# Reading mutations in a nanobody designed against a bacterial toxin

The target is a bacterial toxin: MKYEWDSEKNEWLKEERGISFEKILFHLARGDVWKLTDHPDQENYPGQRIYFVVVEDYIYLVPHVVEKDDIFLKTIIPSRKATQAYKKEQEG

The starting nanobody, numbered sequentially along its chain: EVQLLESGGGEVQPGGSLRLSCAASGFDLGYSTMSWYRQAPGKQREWVSTIYEYNIILYAESVKGRFTISRDNAKNTLYLQMSSLRAEDTAVYYCAREYDGPDHWDDDDDDLVWGQGTLVTVKP

Backbone model:
Amino acid sequence: MKYEWDSEKNEWLKEERGISFEKILFHLARGDVWKLTDHPDQENYPGQRIYFVVVEDYIYLVPHVVEKDDIFLKTIIPSRKATQAYKKEQEG
Amino acid sequence: EVQLLESGGGEVQPGGSLRLSCAASGFDLGYSTMSWYRQAPGKQREWVSTIYEYNIILYAESVKGRFTISRDNAKNTLYLQMSSLRAEDTAVYYCAREYDGPDHWDDDDDDLVWGQGTLVTVKP
Repeated sequence: MKYEWDSEKNEWLKEERGISFEKILFHLARGDVWKLTDHPDQENYPGQRIYFVVVEDYIYLVPHVVEKDDIFLKTIIPSRKATQAYKKEQEG
Repeated sequence: EVQLLESGGGEVQPGGSLRLSCAASGFDLGYSTMSWYRQAPGKQREWVSTIYEYNIILYAESVKGRFTISRDNAKNTLYLQMSSLRAEDTAVYYCAREYDGPDHWDDDDDDLVWGQGTLVTVKP
């Protein structure tokens, strides 16, 4: 499996969100995934899945699609709500 | 100037449906993280749902399967389609624009951009 992404999107993420697909890859390789879920709207987004990646105790949502040998990472979204849920679960 | 204006609230029987709207002005809703919250009388404000870019959506467990968040970017409007309504869904519903950076993960909800709210009453 290879990870791919749009290079212009990656530069935007670095500038606007302080995060990169390379950093996500580092954490994916370490198994720093809290959840992997299907997109909640399967009627409109069949086959899209979401990694919930843990980076420095914060959750980033990483929507992606899988084709044959490739995983295409679409973007990286910091999520305050997912982080709050993750932290609460860690207390239990 | 950033503004959010909710509408579509009203009275409904248990099991009924309503669609709430939130018209945004002063920013492009399609590039923003947007949420619905609700507050029942005498209770703390409760998160309902969030929509992110790529239409990534999270729901509170209490509404999953009954509520659908969506948006129409051409109209710069956020929606909440509510179905199978119950008495415990009675609340003032607010839309909000979220912060989307890690620097804000501990911040209070008071710093978000909020609408004025629209009342939903589900009769007993």

Every structure and outcome here is computed, and none has been checked by experiment.

## 1. I56M

Binder Ile56, in CDR2, rests against target Ile50 and Pro63. Relative to the starting design, our first parent, is I56M a tighter or a looser binder?

Prediction: Looser. Methionine also reaches target His39, Leu61 and Ile77, but a compact, branched side chain probably fits this hydrophobic patch better.

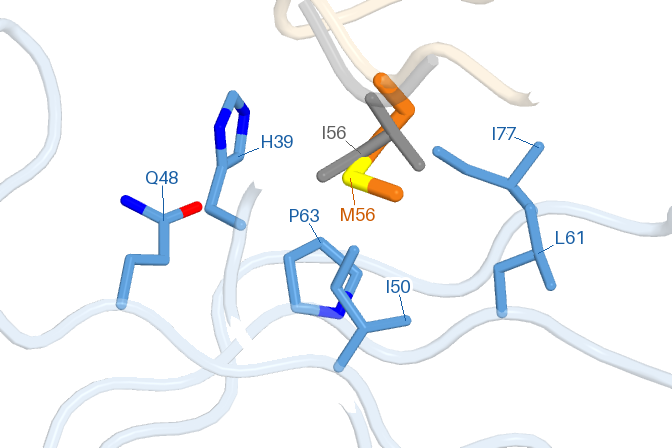
I56M (old side chain gray, new orange) with target His39, Ile50, Leu61, Pro63 and Ile77 (blue). In every panel, a dashed line is a polar contact in that particular model; the text counts only contacts that most of the models share.

## 2. Y54D

Binder Tyr54, in CDR2, lies against target Lys74 and Thr75. Would you estimate that Y54D strengthens, weakens or preserves binding?

Prediction: Preserves it, and the parent stays. Aspartate's backbone hydrogen-bonds to target His39 and Tyr45, perhaps offsetting the lost ring contacts.

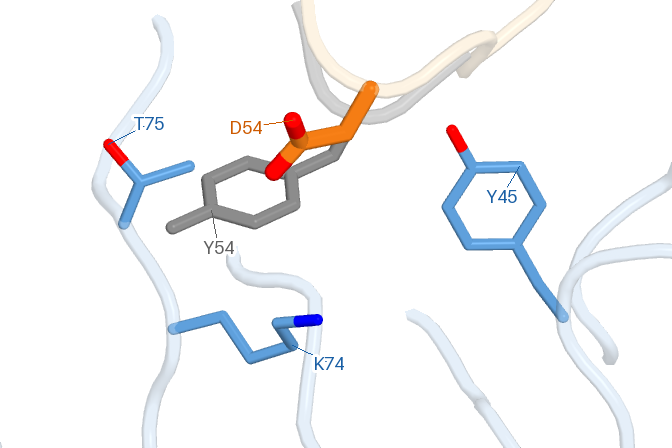
Y54D with target Tyr45, Lys74 and Thr75.

## 3. D100L

Binder Asp100, in CDR3, forms a salt bridge with target Arg17. True or false: D100L and the parent bind about equally?

Prediction: False; the variant binds better and becomes the parent. Leucine meets target Pro78, and that nonpolar contact may outweigh the lost charge pair in this setting.

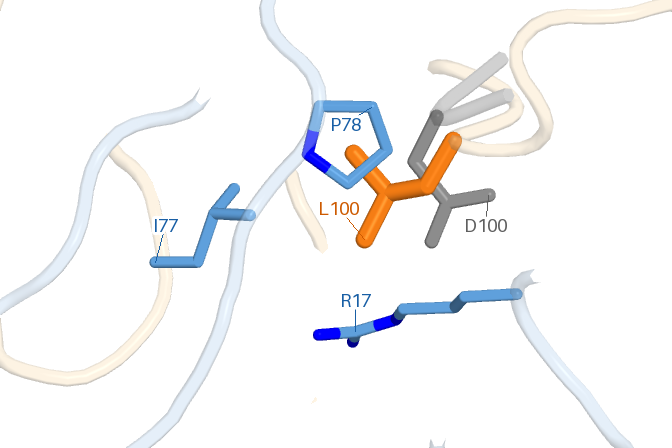
D100L with target Arg17, Ile77 and Pro78.

## 4. Y54N/L58F/L112Y

Binder Tyr54 now touches target His39, Tyr45, Pro63, Lys74 and Thr75. CDR2's Leu58 meets target Phe52, Lys81 and Ala82, while CDR3's Leu112 grazes target Arg80. Does Y54N/L58F/L112Y tend to improve or spoil binding?

Prediction: It tends to improve it, and all three mutations carry forward. Asn54 hydrogen-bonds to target His39 and Gln48, Phe58 reaches target Leu61, and Tyr112 remains peripheral. This variant alone cannot apportion the credit.

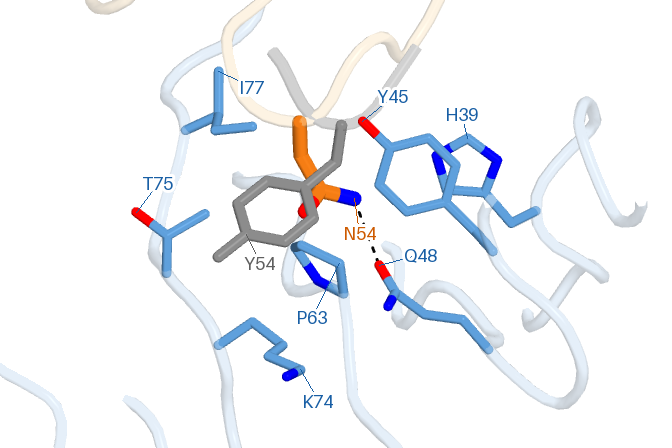
Y54N with target His39, Tyr45, Gln48 and Pro63.

## 5. Y112R

Binder Tyr112 only brushes target Arg80. Does Y112R undermine what the parent does well?

Prediction: Yes, it undermines it. The new arginine puts a positive charge beside target Arg80, so repulsion is the likely cause.

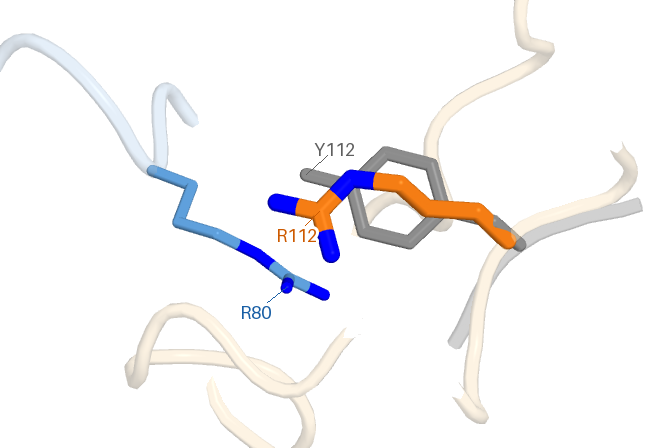
Y112R with target Arg80.

## 6. E53Y/N54Q/P102E

In CDR2, Glu53 forms salt bridges with target Lys9 and Arg17, and Asn54 bonds to target His39 and Gln48. CDR3's Pro102 skims target Tyr58 and Tyr60. Is E53Y/N54Q/P102E tighter or looser than the parent?

Prediction: Far looser, with no reliable bound arrangement. Losing the salt bridges is a plausible cause, though the three mutations are confounded.

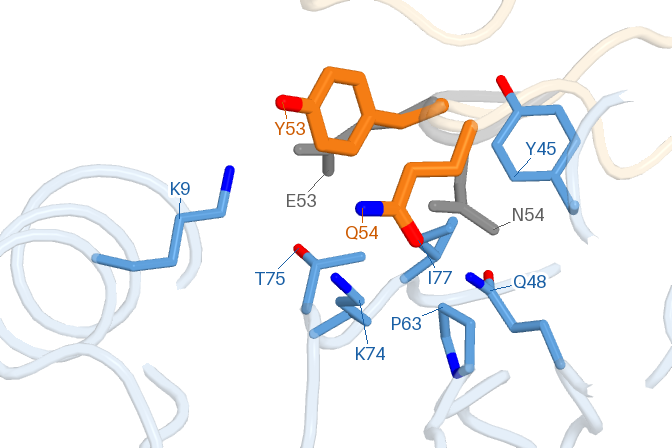
E53Y/N54Q overlaid on the parent's pose, with target Lys9, Gln48 and Thr75.

## 7. Y52F

Binder Tyr52, in CDR2, nestles against target Leu61, Ile77 and Ser79, hydrogen-bonding to the serine. What is your best estimate: does Y52F strengthen, weaken or preserve binding?

Prediction: Weakens it greatly. Phenylalanine keeps all three neighbors but lacks the hydroxyl, which suggests that this one hydrogen bond is an anchor.

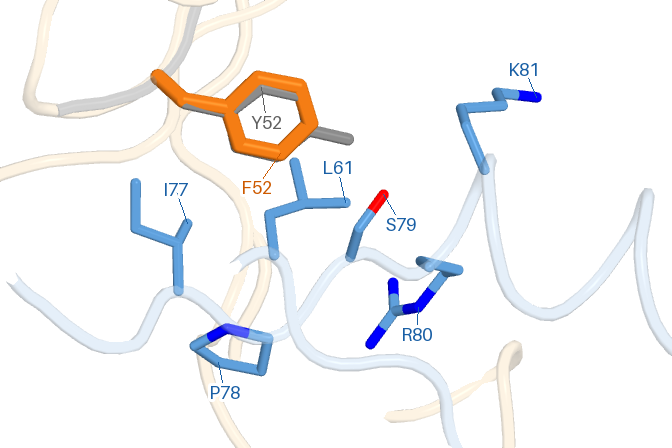
Y52F with target Leu61, Ile77 and Ser79.

## 8. N54Y

Binder Asn54 hydrogen-bonds to target His39 and Gln48. The claim is that N54Y and the parent bind about equally. True or false?

Prediction: True, and Asn54 stays. Tyrosine trades side-chain hydrogen bonds for contact with target Tyr45, Lys74 and Thr75. The gain in variant 4 therefore probably owes more to L58F, L112Y or both.

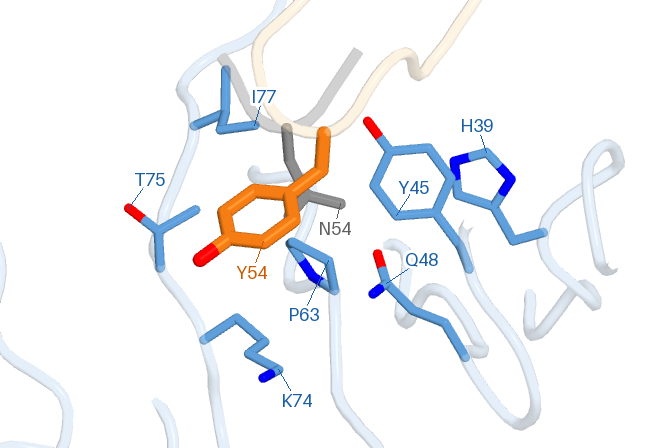
N54Y with target His39, Tyr45, Gln48, Lys74 and Thr75.

## 9. E53P/E98D/W105D

Binder Glu53 pairs with target Lys9 and Arg17. In CDR3, Glu98 pairs with target Arg80, and Trp105 leans on target Tyr58 and Lys87. Is E53P/E98D/W105D likely to improve or spoil binding?

Prediction: It spoils it badly, leaving no dependable model of the complex. Lost charge, shorter reach and a missing ring could each contribute.

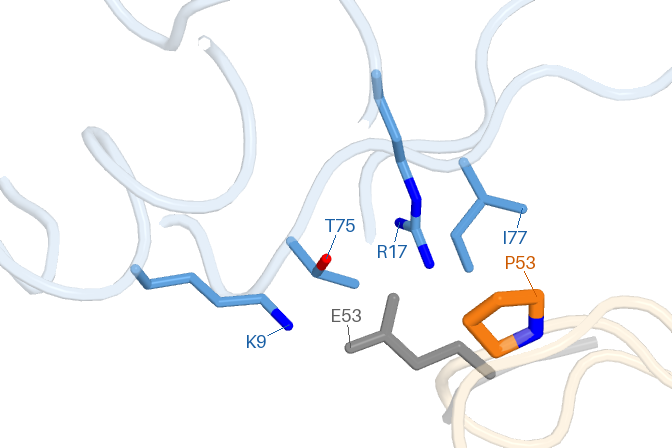
E53P overlaid on the parent's pose, with target Lys9, Arg17, Thr75 and Ile77.

## 10. Y52M/E53D/N55P

Within CDR2, Tyr52 bonds to target Ser79, Glu53 pairs with target Lys9 and Arg17, and Asn55 touches target Tyr45. Does Y52M/E53D/N55P undercut the parent?

Prediction: Yes, severely, and the binder's placement becomes uncertain. Losing the tyrosine hydroxyl might suffice, given Y52F, but no mutation is isolated here.

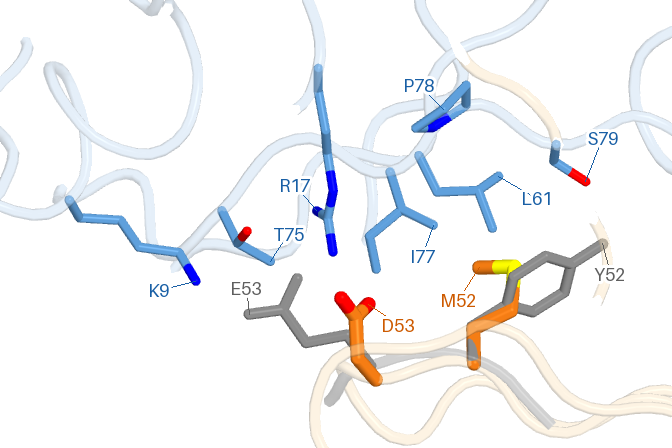
Y52M/E53D overlaid on the parent's pose, with target Lys9, Arg17, Leu61 and Ser79.

## 11. W105D

Binder Trp105 lies against target Tyr58 and Lys87. Does W105D alone make a tighter or a looser binder?

Prediction: Neither; affinity roughly matches the parent, which stays. Aspartate merely grazes target Arg80, so the tryptophan's contacts appear dispensable.

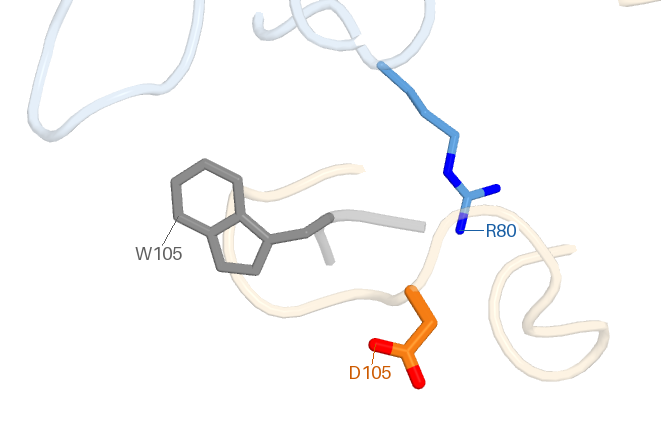
W105D with target Arg80, the parent overlaid on the variant's pose.

## 12. F58I

Binder Phe58 sits among target Phe52, Leu61 and Lys81. Do you expect F58I to strengthen, weaken or preserve binding?

Prediction: Weakens it sharply, with no trustworthy placement. Both leucine and phenylalanine are accommodated here, so isoleucine's branching near the backbone may be the problem.

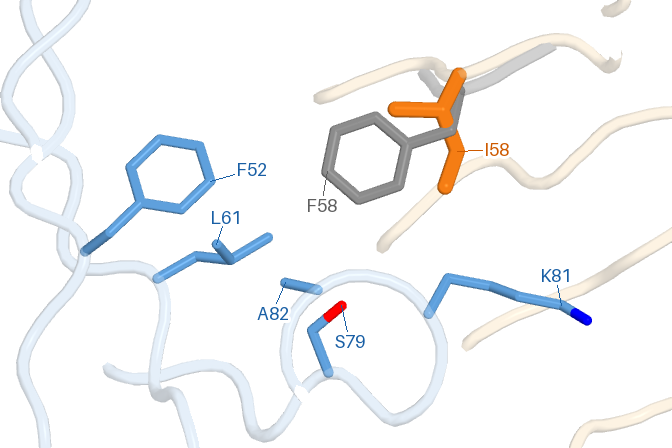
F58I overlaid on the parent's pose, with target Phe52, Leu61 and Lys81.

## 13. I56D

Binder Ile56 contacts target Ile50, Leu61 and Pro63. True or false: I56D binds about as well as the parent?

Prediction: False; it binds far worse, and no convincing complex emerges. Burying a charge among nonpolar side chains probably strips away water without supplying a partner.

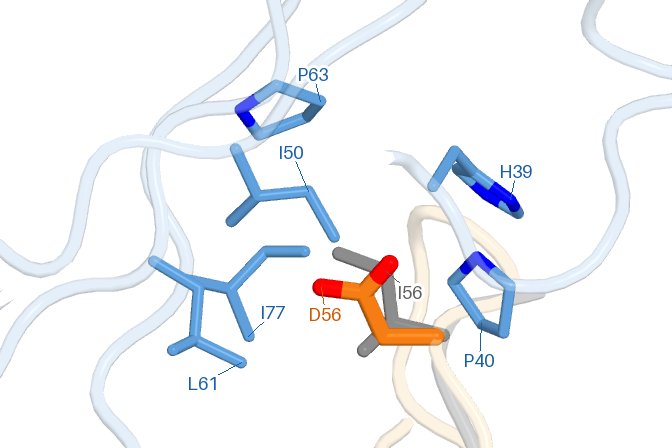
I56D overlaid on the parent's pose, with target Ile50, Leu61 and Pro63.

## 14. E53P

Besides its two salt bridges, binder Glu53 hydrogen-bonds to target Thr75 and touches target Ile77. Does E53P alone tend to improve or spoil binding?

Prediction: It spoils it severely, leaving the binding geometry unresolved. Proline removes the carboxylate and may distort CDR2. This mutation could account for variant 9 by itself.

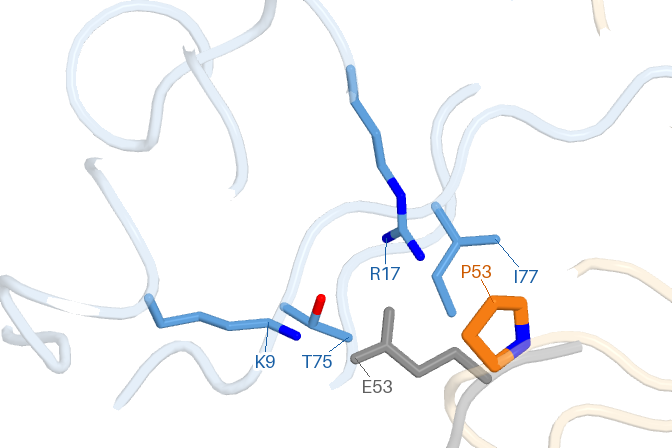
E53P overlaid on the parent's pose, with target Lys9, Arg17, Thr75 and Ile77.

## 15. L100D

Binder Leu100 rests on target Pro78. Does L100D undermine what the parent already achieves?

Prediction: No, it builds on it and becomes the parent. Aspartate now hydrogen-bonds to target Tyr58 and the backbone of target Arg80, in place of its original pairing with Arg17. Opposite swaps have each helped, which suggests that the intervening mutations change how CDR3 settles.

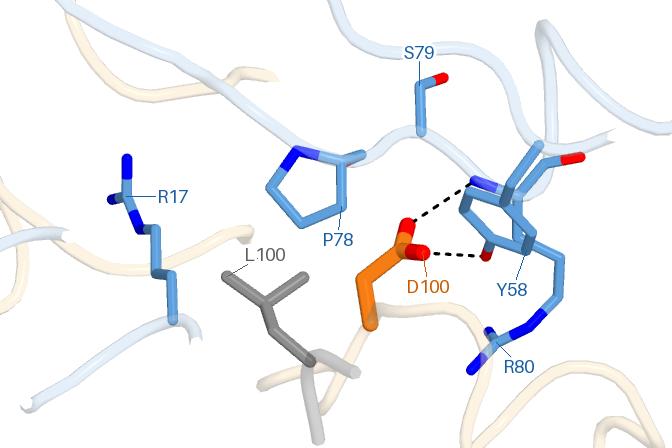
L100D with target Arg17, Tyr58, Pro78, Ser79 and Arg80.

## 16. D111T

Binder Asp111, in CDR3, forms a salt bridge with target Arg80. Compared with the parent, is D111T tighter or looser?

Prediction: Neither, so Asp111 stays. Threonine hardly reaches that arginine, but other CDR3 acids may make the bridge redundant.

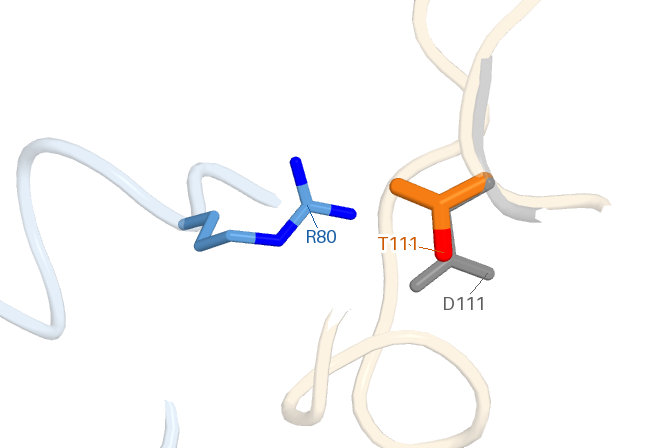
D111T with target Arg80.

## 17. Y52K/N54A/F58D

Binder Tyr52 and Phe58 both touch target Leu61, while binder Asn54 bonds to target His39 and Gln48. By your estimate, does Y52K/N54A/F58D strengthen, weaken or preserve binding?

Prediction: Weakens it drastically, with no credible bound structure. Replacing two rings with charges probably disrupts the hydrophobic contact, although the individual effects cannot be separated.

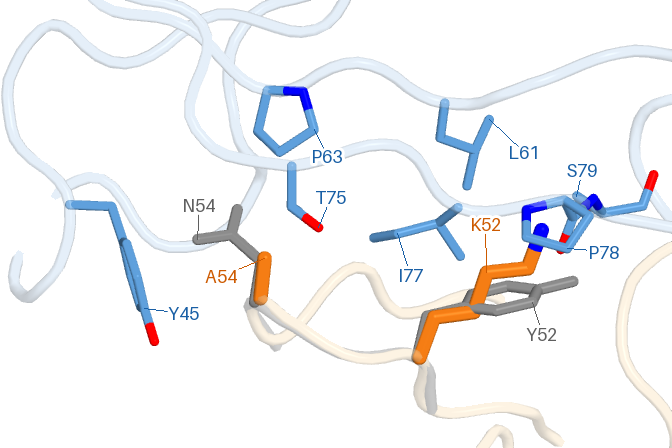
Y52K/N54A overlaid on the parent's pose, with target Tyr45, Leu61, Pro63 and Ser79.

## 18. Y99E

Binder Tyr99, in CDR3, hydrogen-bonds through its backbone to target Arg80. Y99E and the parent bind about equally: true or false?

Prediction: False; the variant binds worse. The backbone bond survives, so local contacts do not explain the result. Elsewhere, binder Asn54 and Phe58 lose some contacts, possibly reflecting a shifted fit.

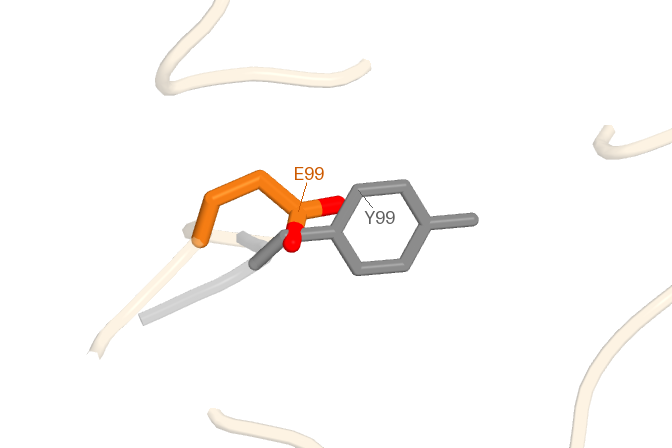
Y99E, with no target residue close enough to draw.

## What this target wants from a binder

The best design is variant 15, which carries Y54N/L58F/L112Y and is predicted to bind far better than the start: EVQLLESGGGEVQPGGSLRLSCAASGFDLGYSTMSWYRQAPGKQREWVSTIYENNIIFYAESVKGRFTISRDNAKNTLYLQMSSLRAEDTAVYYCAREYDGPDHWDDDDDDYVWGQGTLVTVKP

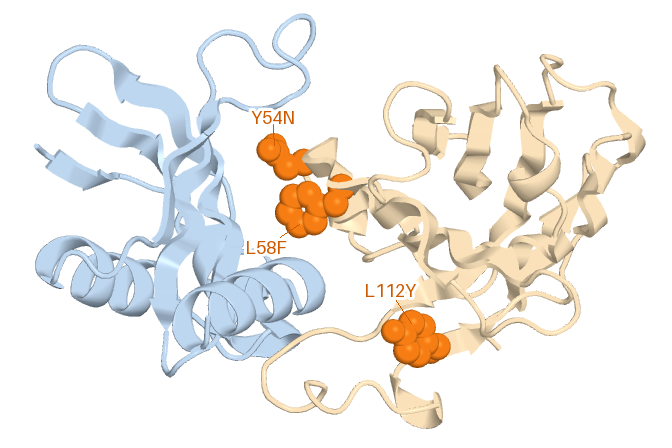
The final complex, with the target pale blue, the binder pale orange and side chains that differ from the start as orange spheres.

The predictions favor an interface anchored by CDR2. Binder position 52 needs a ring with a hydroxyl for target Ser79, and position 53 a glutamate reaching target Lys9 and Arg17. Compact, nonpolar isoleucine suits position 56, and phenylalanine suits 58, beside target Phe52 and Leu61. Position 54 is permissive.

In CDR3, the predictions favor tyrosines at 99 and 112 and, in the final setting, aspartate at 100, all around target Arg80. Binder Trp105 and Asp111 each appear replaceable.

The changes to avoid are losing the hydroxyl at binder position 52, proline at 53, methionine or a buried acid at 56, isoleucine at 58, glutamate at 99, and a positive charge at 112.